The binder covers a largely nonpolar surface of its target, a PemK/MazF family toxin from a type II toxin-antitoxin system. That surface takes in a short leucine-rich helix, the strands that follow it and a helix near the C-terminus, with acidic loop residues alongside. The binder is a nanobody, and both chains are numbered sequentially, not by an antibody scheme.

Target sequence: MRRGEVWDYRSISRTRRVLVVSAEALNTAGVPIIVDVTDIEPGSPALLLLAVGLGTELGGWARCRSISTGDPARFETLVGRASVEAMEQVDMALSAALSL

Starting nanobody: QVQLVESGGGLVQPGGSLRLSCAASGFSFSGDYRVTMGWFRQAPGQGLEAVAAIIVNDGSTYYADSVKGRFTISRDNSKNTLYLQMNSLRAEDTAVYYCAAAVGYYSEPGYQKNYWGQGTLVTVSS

At the start, nanobody Thr36, Phe40, Ala53, Ile55 and Tyr62 gather around the short helix, target Pro45 to Leu50. CDR3 hydrogen-bonds to the adjoining backbone, and framework residues meet the C-terminal helix. All structures and binding effects described here are predictions, not experimental findings.

## Mutant 1

Do T36S, Y62R, P109L and Q112S together impair predicted binding? Yes, it is impaired, and the starting design remains the running best. Originally, nanobody Thr36 and Tyr62 rest on the short helix, Pro109 grazes target Trp61, and Gln112 hydrogen-bonds to the backbone of target Leu48 and Ala51. Serine may be too short to make those bonds, but the mutant cannot be placed reliably, and no single mutation can be blamed.

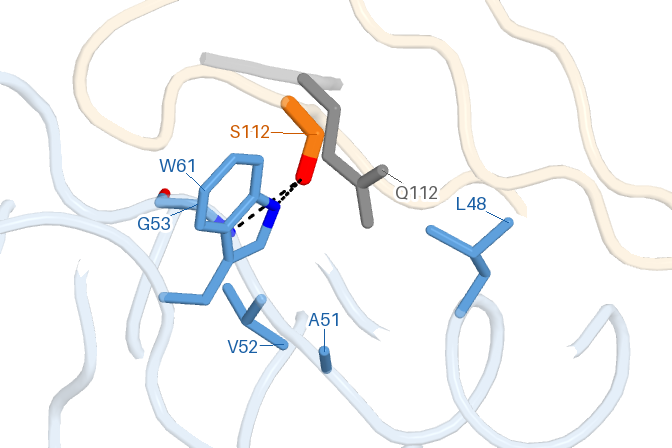
Q112S near target Leu48, Ala51 and Trp61, with the old side chain gray, the new one orange and target residues blue. Each close-up shows one of several predicted models, with close polar atoms joined by dashes; the text follows the consensus of the predictions, so the two can differ.

## Mutant 2

Is predicted binding preserved, improved or reduced following T36L? Reduced. Thr36 in CDR1 nestles against target Pro45, Leu48 and Leu49. Leucine might seem to suit such nonpolar neighbors, yet it yields no dependable bound structure, perhaps because the space is too tight.

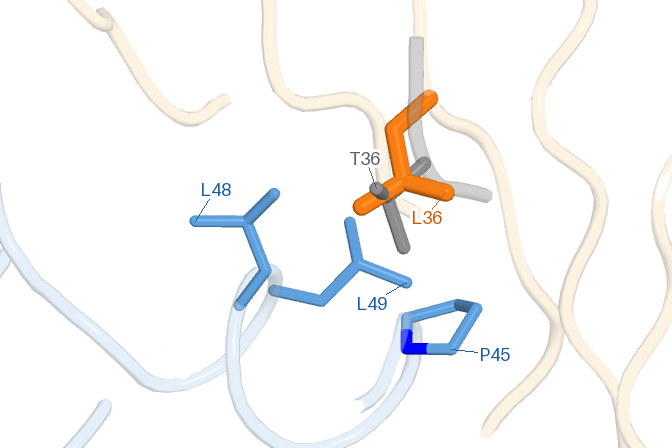
T36L beside target Pro45, Leu48 and Leu49.

## Mutant 3

Is the M37D variant predicted to bind more strongly than the running best? Yes, and it becomes the running best. As either methionine or aspartate, this CDR1 residue only brushes target Leu49. Elsewhere, nanobody Arg34 gains contact with target Leu48 and nanobody Ser60 with target Pro45, while nanobody Phe40 leaves target Leu50. The benefit may therefore be indirect.

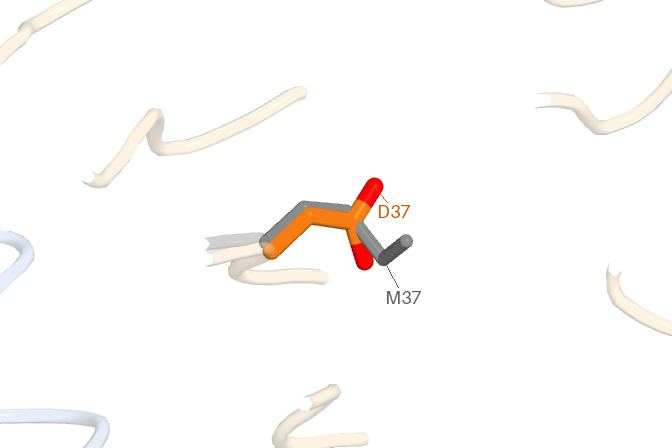
M37D, with no target residue close enough to be drawn.

## Mutant 4

Up, down or flat: predicted binding after T36Y, I55N, Y111R and Q112Y? Far down. In the running best, nanobody Thr36 and Ile55 cover the short helix, Tyr111 lies on target Gly55, and Gln112 bonds to the target's backbone and Trp61. Crowding and lost hydrogen bonds are plausible causes, though the new contacts are too uncertain to read.

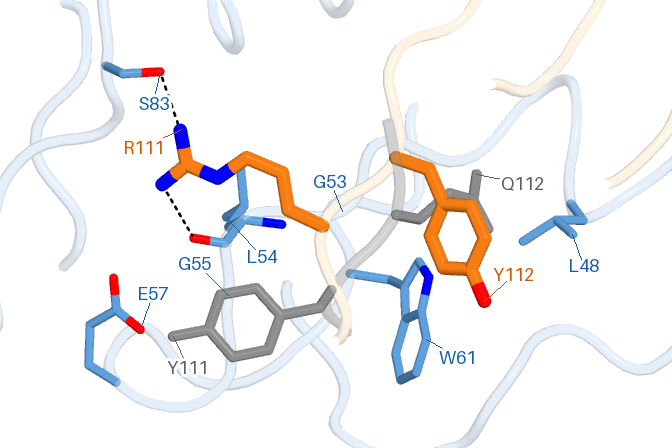
Q112Y and Y111R near target Leu48, Gly55 and Trp61.

## Mutant 5

Do Y62F and A100V impair predicted binding? Yes, it is impaired. Without its hydroxyl, the CDR2 ring at 62 keeps target Ala46 and adds Pro45, while Val100 in CDR3 presses on target Leu49, which alanine hardly reaches. Nanobody Ser60 loses target Pro45, but these contacts do not clearly explain the decline.

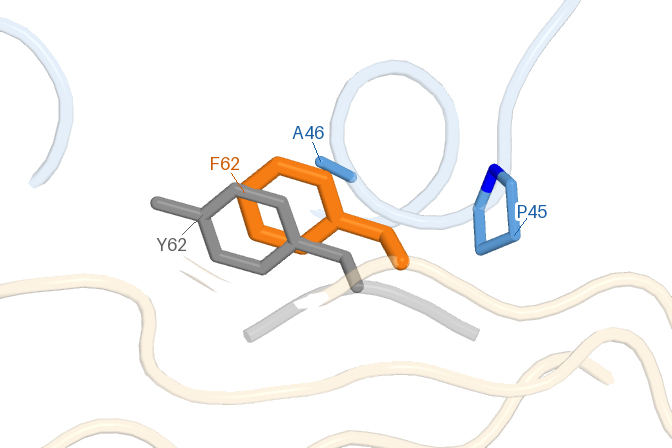
Y62F beside target Pro45 and Ala46.

## Mutant 6

Is modelled binding preserved, improved or reduced following A100H? Greatly reduced. Nanobody Ala100 sits just within reach of target Leu49, and histidine leaves the complex without a trustworthy arrangement. A bulky, polar ring probably fits poorly beside that leucine.

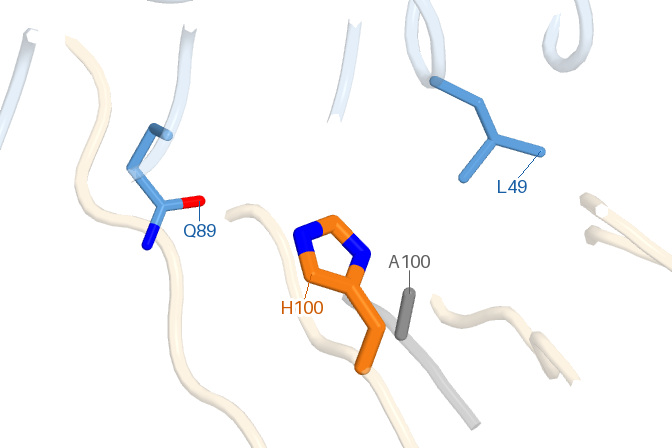
A100H near target Leu49 and Gln89.

## Mutant 7

Is the variant with I55F, G110L, Y111Q and N114T a stronger predicted binder than the running best? No, weaker. Beforehand, nanobody Ile55 touches the short helix, Gly110 pairs with the backbone of target Leu54 and Gly55, Tyr111 covers that glycine, and Asn114 bonds to target Ala51 and Gln89. No convincing complex emerges, so the cause is unresolved.

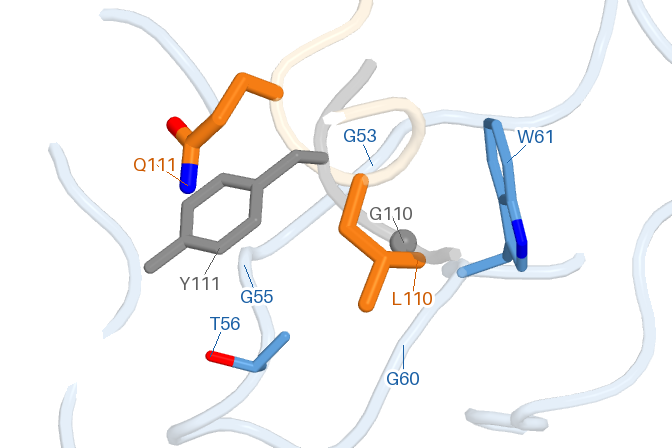
G110L and Y111Q near target Gly55, Thr56 and Trp61.

## Mutant 8

Up, down or flat: computed binding after I55V, G110T, Y111R and N114Y? Sharply down. The same nanobody positions receive different side chains, and again the binding geometry is uncertain. Disturbing the hydrogen bonds of Gly110 and Asn114 while trimming the helix contact at 55 may be too much for the interface.

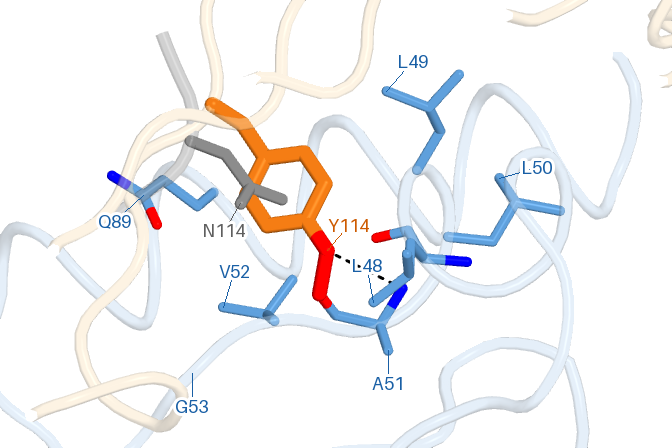
N114Y near target Leu48, Ala51 and Gln89.

## Mutant 9

Do D37M, Y62F, Y111S and K113N impair predicted binding? No, they improve it, giving a new running best with Met37 restored. Nanobody Phe62 keeps target Ala46, Ser111 gives up the tyrosine's contact with target Gly55, and positions 37 and 113 stay marginal. Meanwhile, nanobody Phe40 regains target Leu50, Pro109 reaches target Asp39, and Ser60 leaves target Pro45. The interface seems to resettle, but no one mutation can be credited.

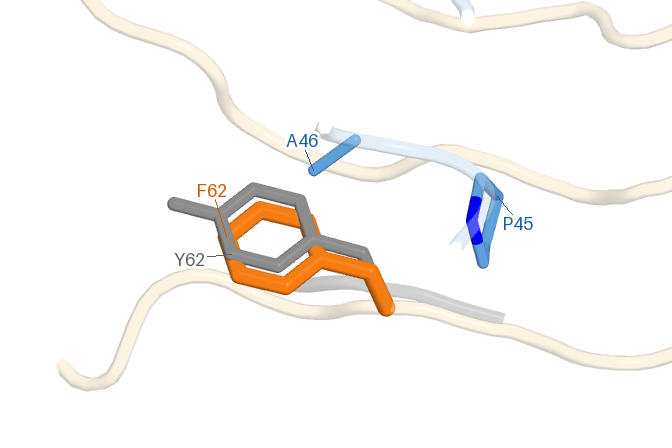
Y62F with target Pro45 and Ala46.

## Mutant 10

Is predicted binding preserved, improved or reduced following D32N and A100V? Improved, and both are carried into the running best. Position 32 in CDR1 loses a negative charge but has no lasting target contact either way, and Val100, like alanine, only skims target Leu49. The gains appear elsewhere: nanobody Asn113 hydrogen-bonds to target Gln89, and Trp116 meets target Ala96. Since A100V also features in mutant 5, either its effect depends on context or the accompanying mutations make the difference.

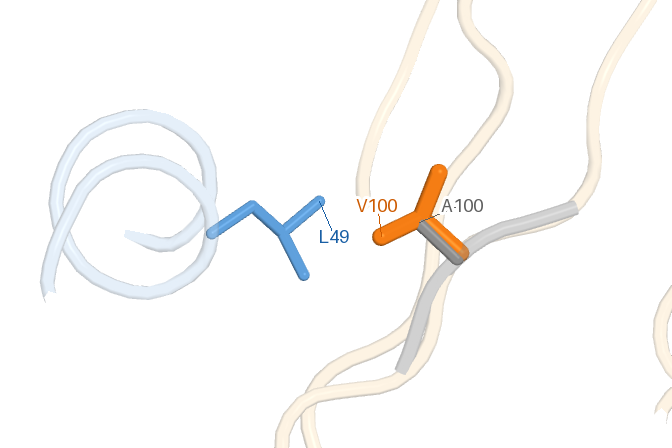
A100V beside target Leu49.

## Mutant 11

Is the variant with T61W, G110H, Q112I and N114Y expected to bind more strongly than the running best? No, far more weakly. Nanobody position 61 stays peripheral, His110 adds packing and a hydrogen bond to target Thr56, and Tyr114 bonds to the backbone of target Leu48 and Ala51. However, Ile112 cannot make glutamine's side-chain hydrogen bonds. Bonds to target Gln89 and Leu100 also vanish, as does the contact of nanobody Trp116 with target Ala96. These losses apparently outweigh the gains.

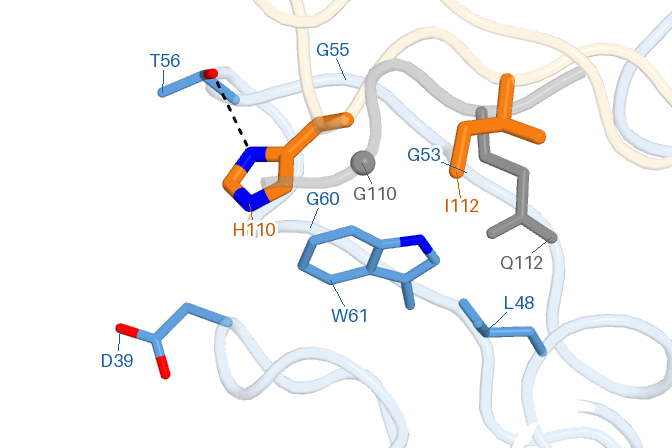
G110H and Q112I near target Gly55, Thr56 and Trp61.

## Mutant 12

Up, down or flat: predicted binding after A53K? Far down. Ala53 in CDR2 sets its methyl group against target Pro45. The lysine mutant has no well-defined placement, suggesting that a long, charged side chain cannot be housed in this close, nonpolar contact.

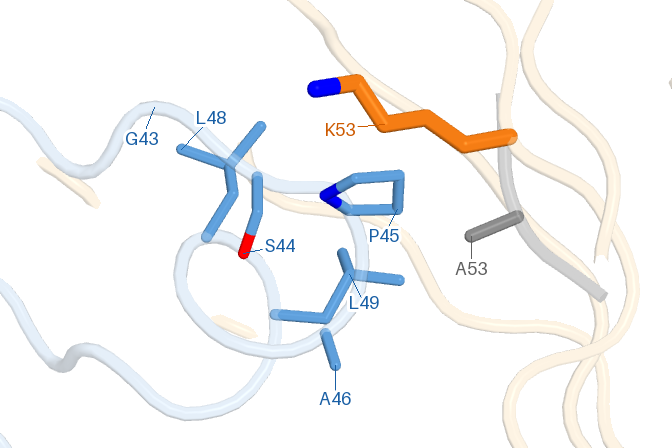
A53K near target Pro45, Ala46 and Leu49.

## Mutant 13

Does Q112Y impair modelled binding? Yes, severely. Nanobody Gln112 hydrogen-bonds to target Trp61 and to the backbone of target Leu48 and Ala51. Tyrosine keeps the first two and adds a backbone bond with target Gly53, but merely leans on Ala51. Nanobody Asn114 also gains a bond to target Leu49. The additions evidently do not compensate, perhaps because glutamine's compact amide bridges Leu48 and Ala51 in a way the ring does not.

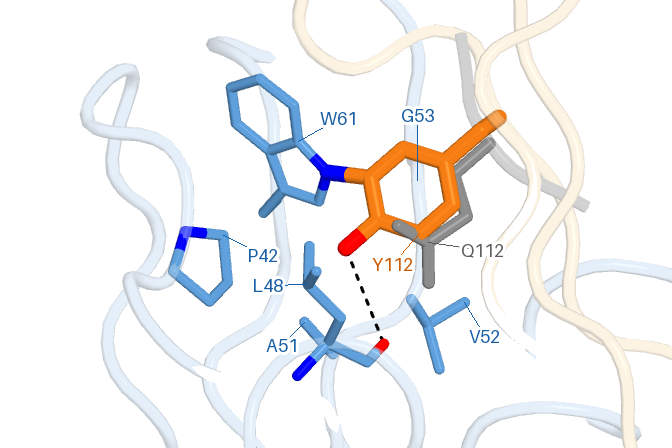
Q112Y among target Leu48, Ala51, Gly53 and Trp61.

## Mutant 14

Is predicted binding preserved, improved or reduced following T61E and F62Y? Roughly preserved, and the running best stays as it is. Nanobody position 61 only grazes target Pro45 before and after, and either ring at 62 rests on target Ala46. The added charge and hydroxyl seem to matter little here.

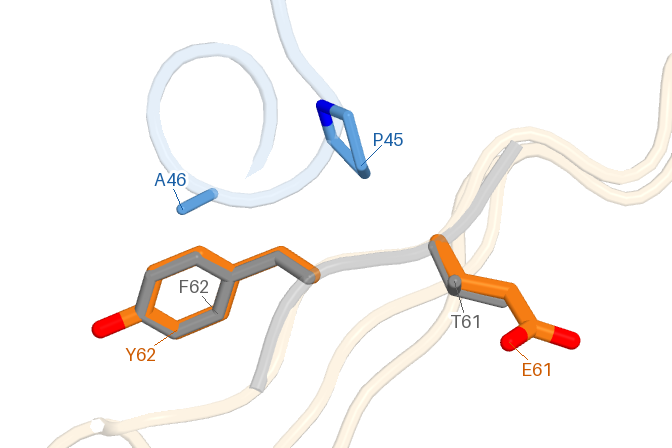
F62Y and T61E beside target Pro45 and Ala46.

## Mutant 15

Is the variant with F62S and A101V a stronger predicted binder than the running best? No, much weaker. Serine at nanobody position 62 all but loses the ring's contact with target Ala46, whereas position 101 stays at the fringe of target Leu49. The missing ring is the visible explanation, though valine could also disturb the base of CDR3.

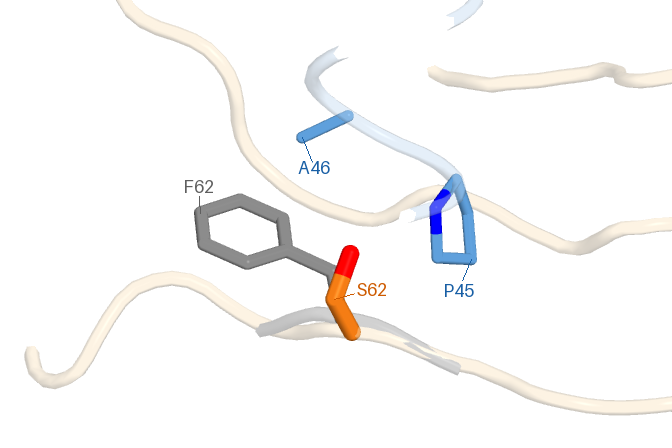
F62S beside target Pro45 and Ala46.

## Mutant 16

Up, down or flat: expected binding after G38R? Steeply down. Nanobody Gly38 makes only glancing contact with target Leu49, but with arginine no credible complex is found. The lack of a side chain here probably leaves room for that leucine.

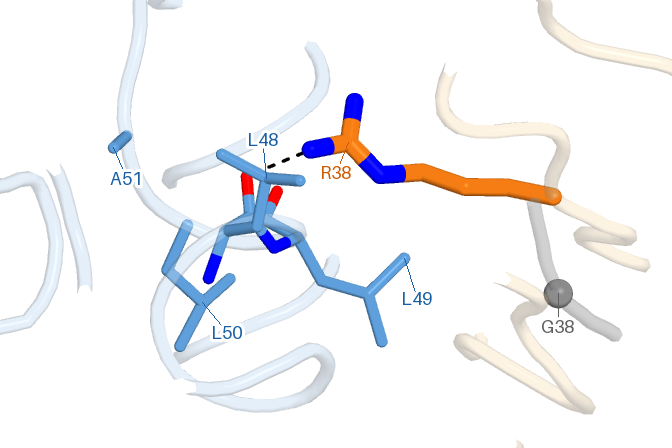
G38R near target Leu48, Leu49 and Leu50.

## Mutant 17

Does I54P impair predicted binding? Yes, heavily. Position 54 in CDR2 scarcely meets target Pro45 in either form, but the contacts around it shift. Nanobody Phe40, Ala53 and Ile55 lose target Leu49, Pro45 and Leu48 respectively, while nanobody Val56, Asn57 and Val100 pick up new contacts. Proline, rigid and lacking a backbone NH, likely distorts the strand that faces the short helix.

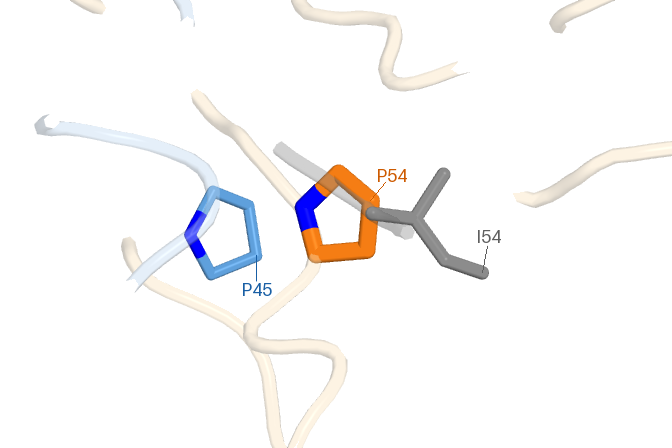
I54P near target Pro45.

## Mutant 18

Is computed binding preserved, improved or reduced following R34S, I54F, I55V and G110Y? Greatly reduced. Nanobody Ser34 forfeits arginine's salt bridge to target Glu41, Val55 falls short of target Leu48, and Phe54 remains peripheral. Tyr110 spreads over target residues including Asp39, Thr56 and Trp61, but nanobody Pro109 loses its contact with that tryptophan and Gln112 its hydrogen bond to it. Any of these losses could contribute.

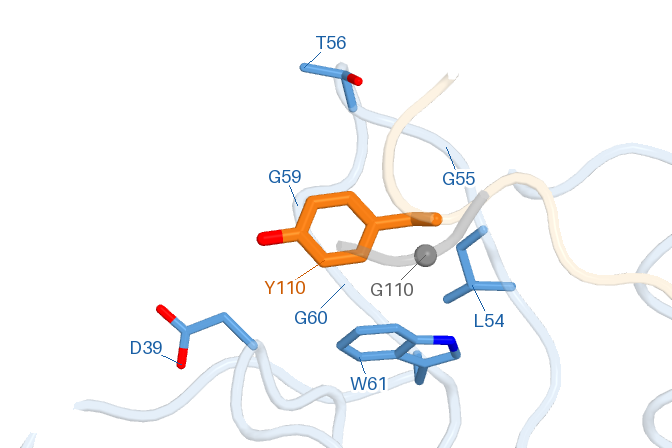
G110Y near target Asp39, Gly55, Thr56 and Trp61.

## Mutant 19

Is the variant with G110I and N114L predicted to bind more strongly than the running best? No, more weakly. Both CDR3 residues keep their own backbone hydrogen bonds and add packing, Ile110 around target Trp61 and Leu114 around target Leu49 and Val52. Yet leucine cannot reproduce asparagine's bond to target Ala51, nanobody Gln112 loses its bond to target Trp61, and Arg34 lies less closely on target Glu41. Extra nonpolar contact seems a poor trade for these interactions.

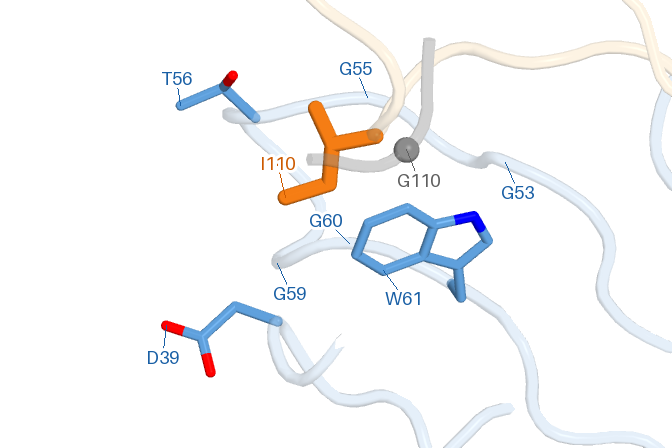
G110I near target Asp39, Gly55, Gly60 and Trp61.

## The resulting design

The best design overall is mutant 10, predicted to bind far better than the start. It carries D32N, Y62F, A100V, Y111S and K113N, with M37D having been reversed along the way.

Final nanobody: QVQLVESGGGLVQPGGSLRLSCAASGFSFSGNYRVTMGWFRQAPGQGLEAVAAIIVNDGSTFYADSVKGRFTISRDNSKNTLYLQMNSLRAEDTAVYYCVAAVGYYSEPGSQNNYWGQGTLVTVSS

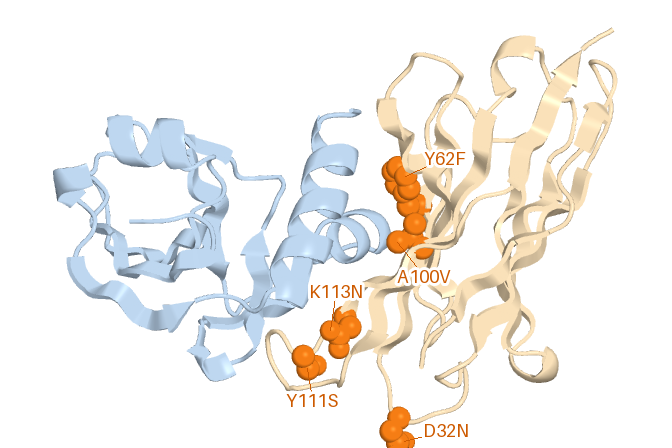
The whole final complex, with the target pale blue, the binder pale orange and side chains that differ from the start as orange spheres.

## What this target wants

The predictions favor a snug, mostly nonpolar cradle for the target's short helix. On the nanobody, that means compact Thr36, Gly38 and Ala53, hydrophobic Phe40 and Ile55, either phenylalanine or tyrosine at 62, and a small nonpolar residue at 100. Framework Leu48 and Trp116 cover the C-terminal helix around target Ala96, and Arg34 supplies a positive charge opposite target Glu41.

In CDR3, the predictions favor well-placed hydrogen bonds over added bulk. The clearest case is Gln112, whose amide engages target Leu48, Ala51 and Trp61. Asn114 bonds to target Ala51 and Gln89, Asn113 to target Gln89, and Gly110 to the backbone of target Gly55, although these positions are only ever mutated alongside others.

The changes to avoid, according to the predictions, are large or charged side chains at nanobody positions 36, 38, 53 and 100, proline at 54 and replacement of Gln112. With less certainty, the same goes for removing the ring at 62, enlarging Gly110 or giving up the amide of Asn114.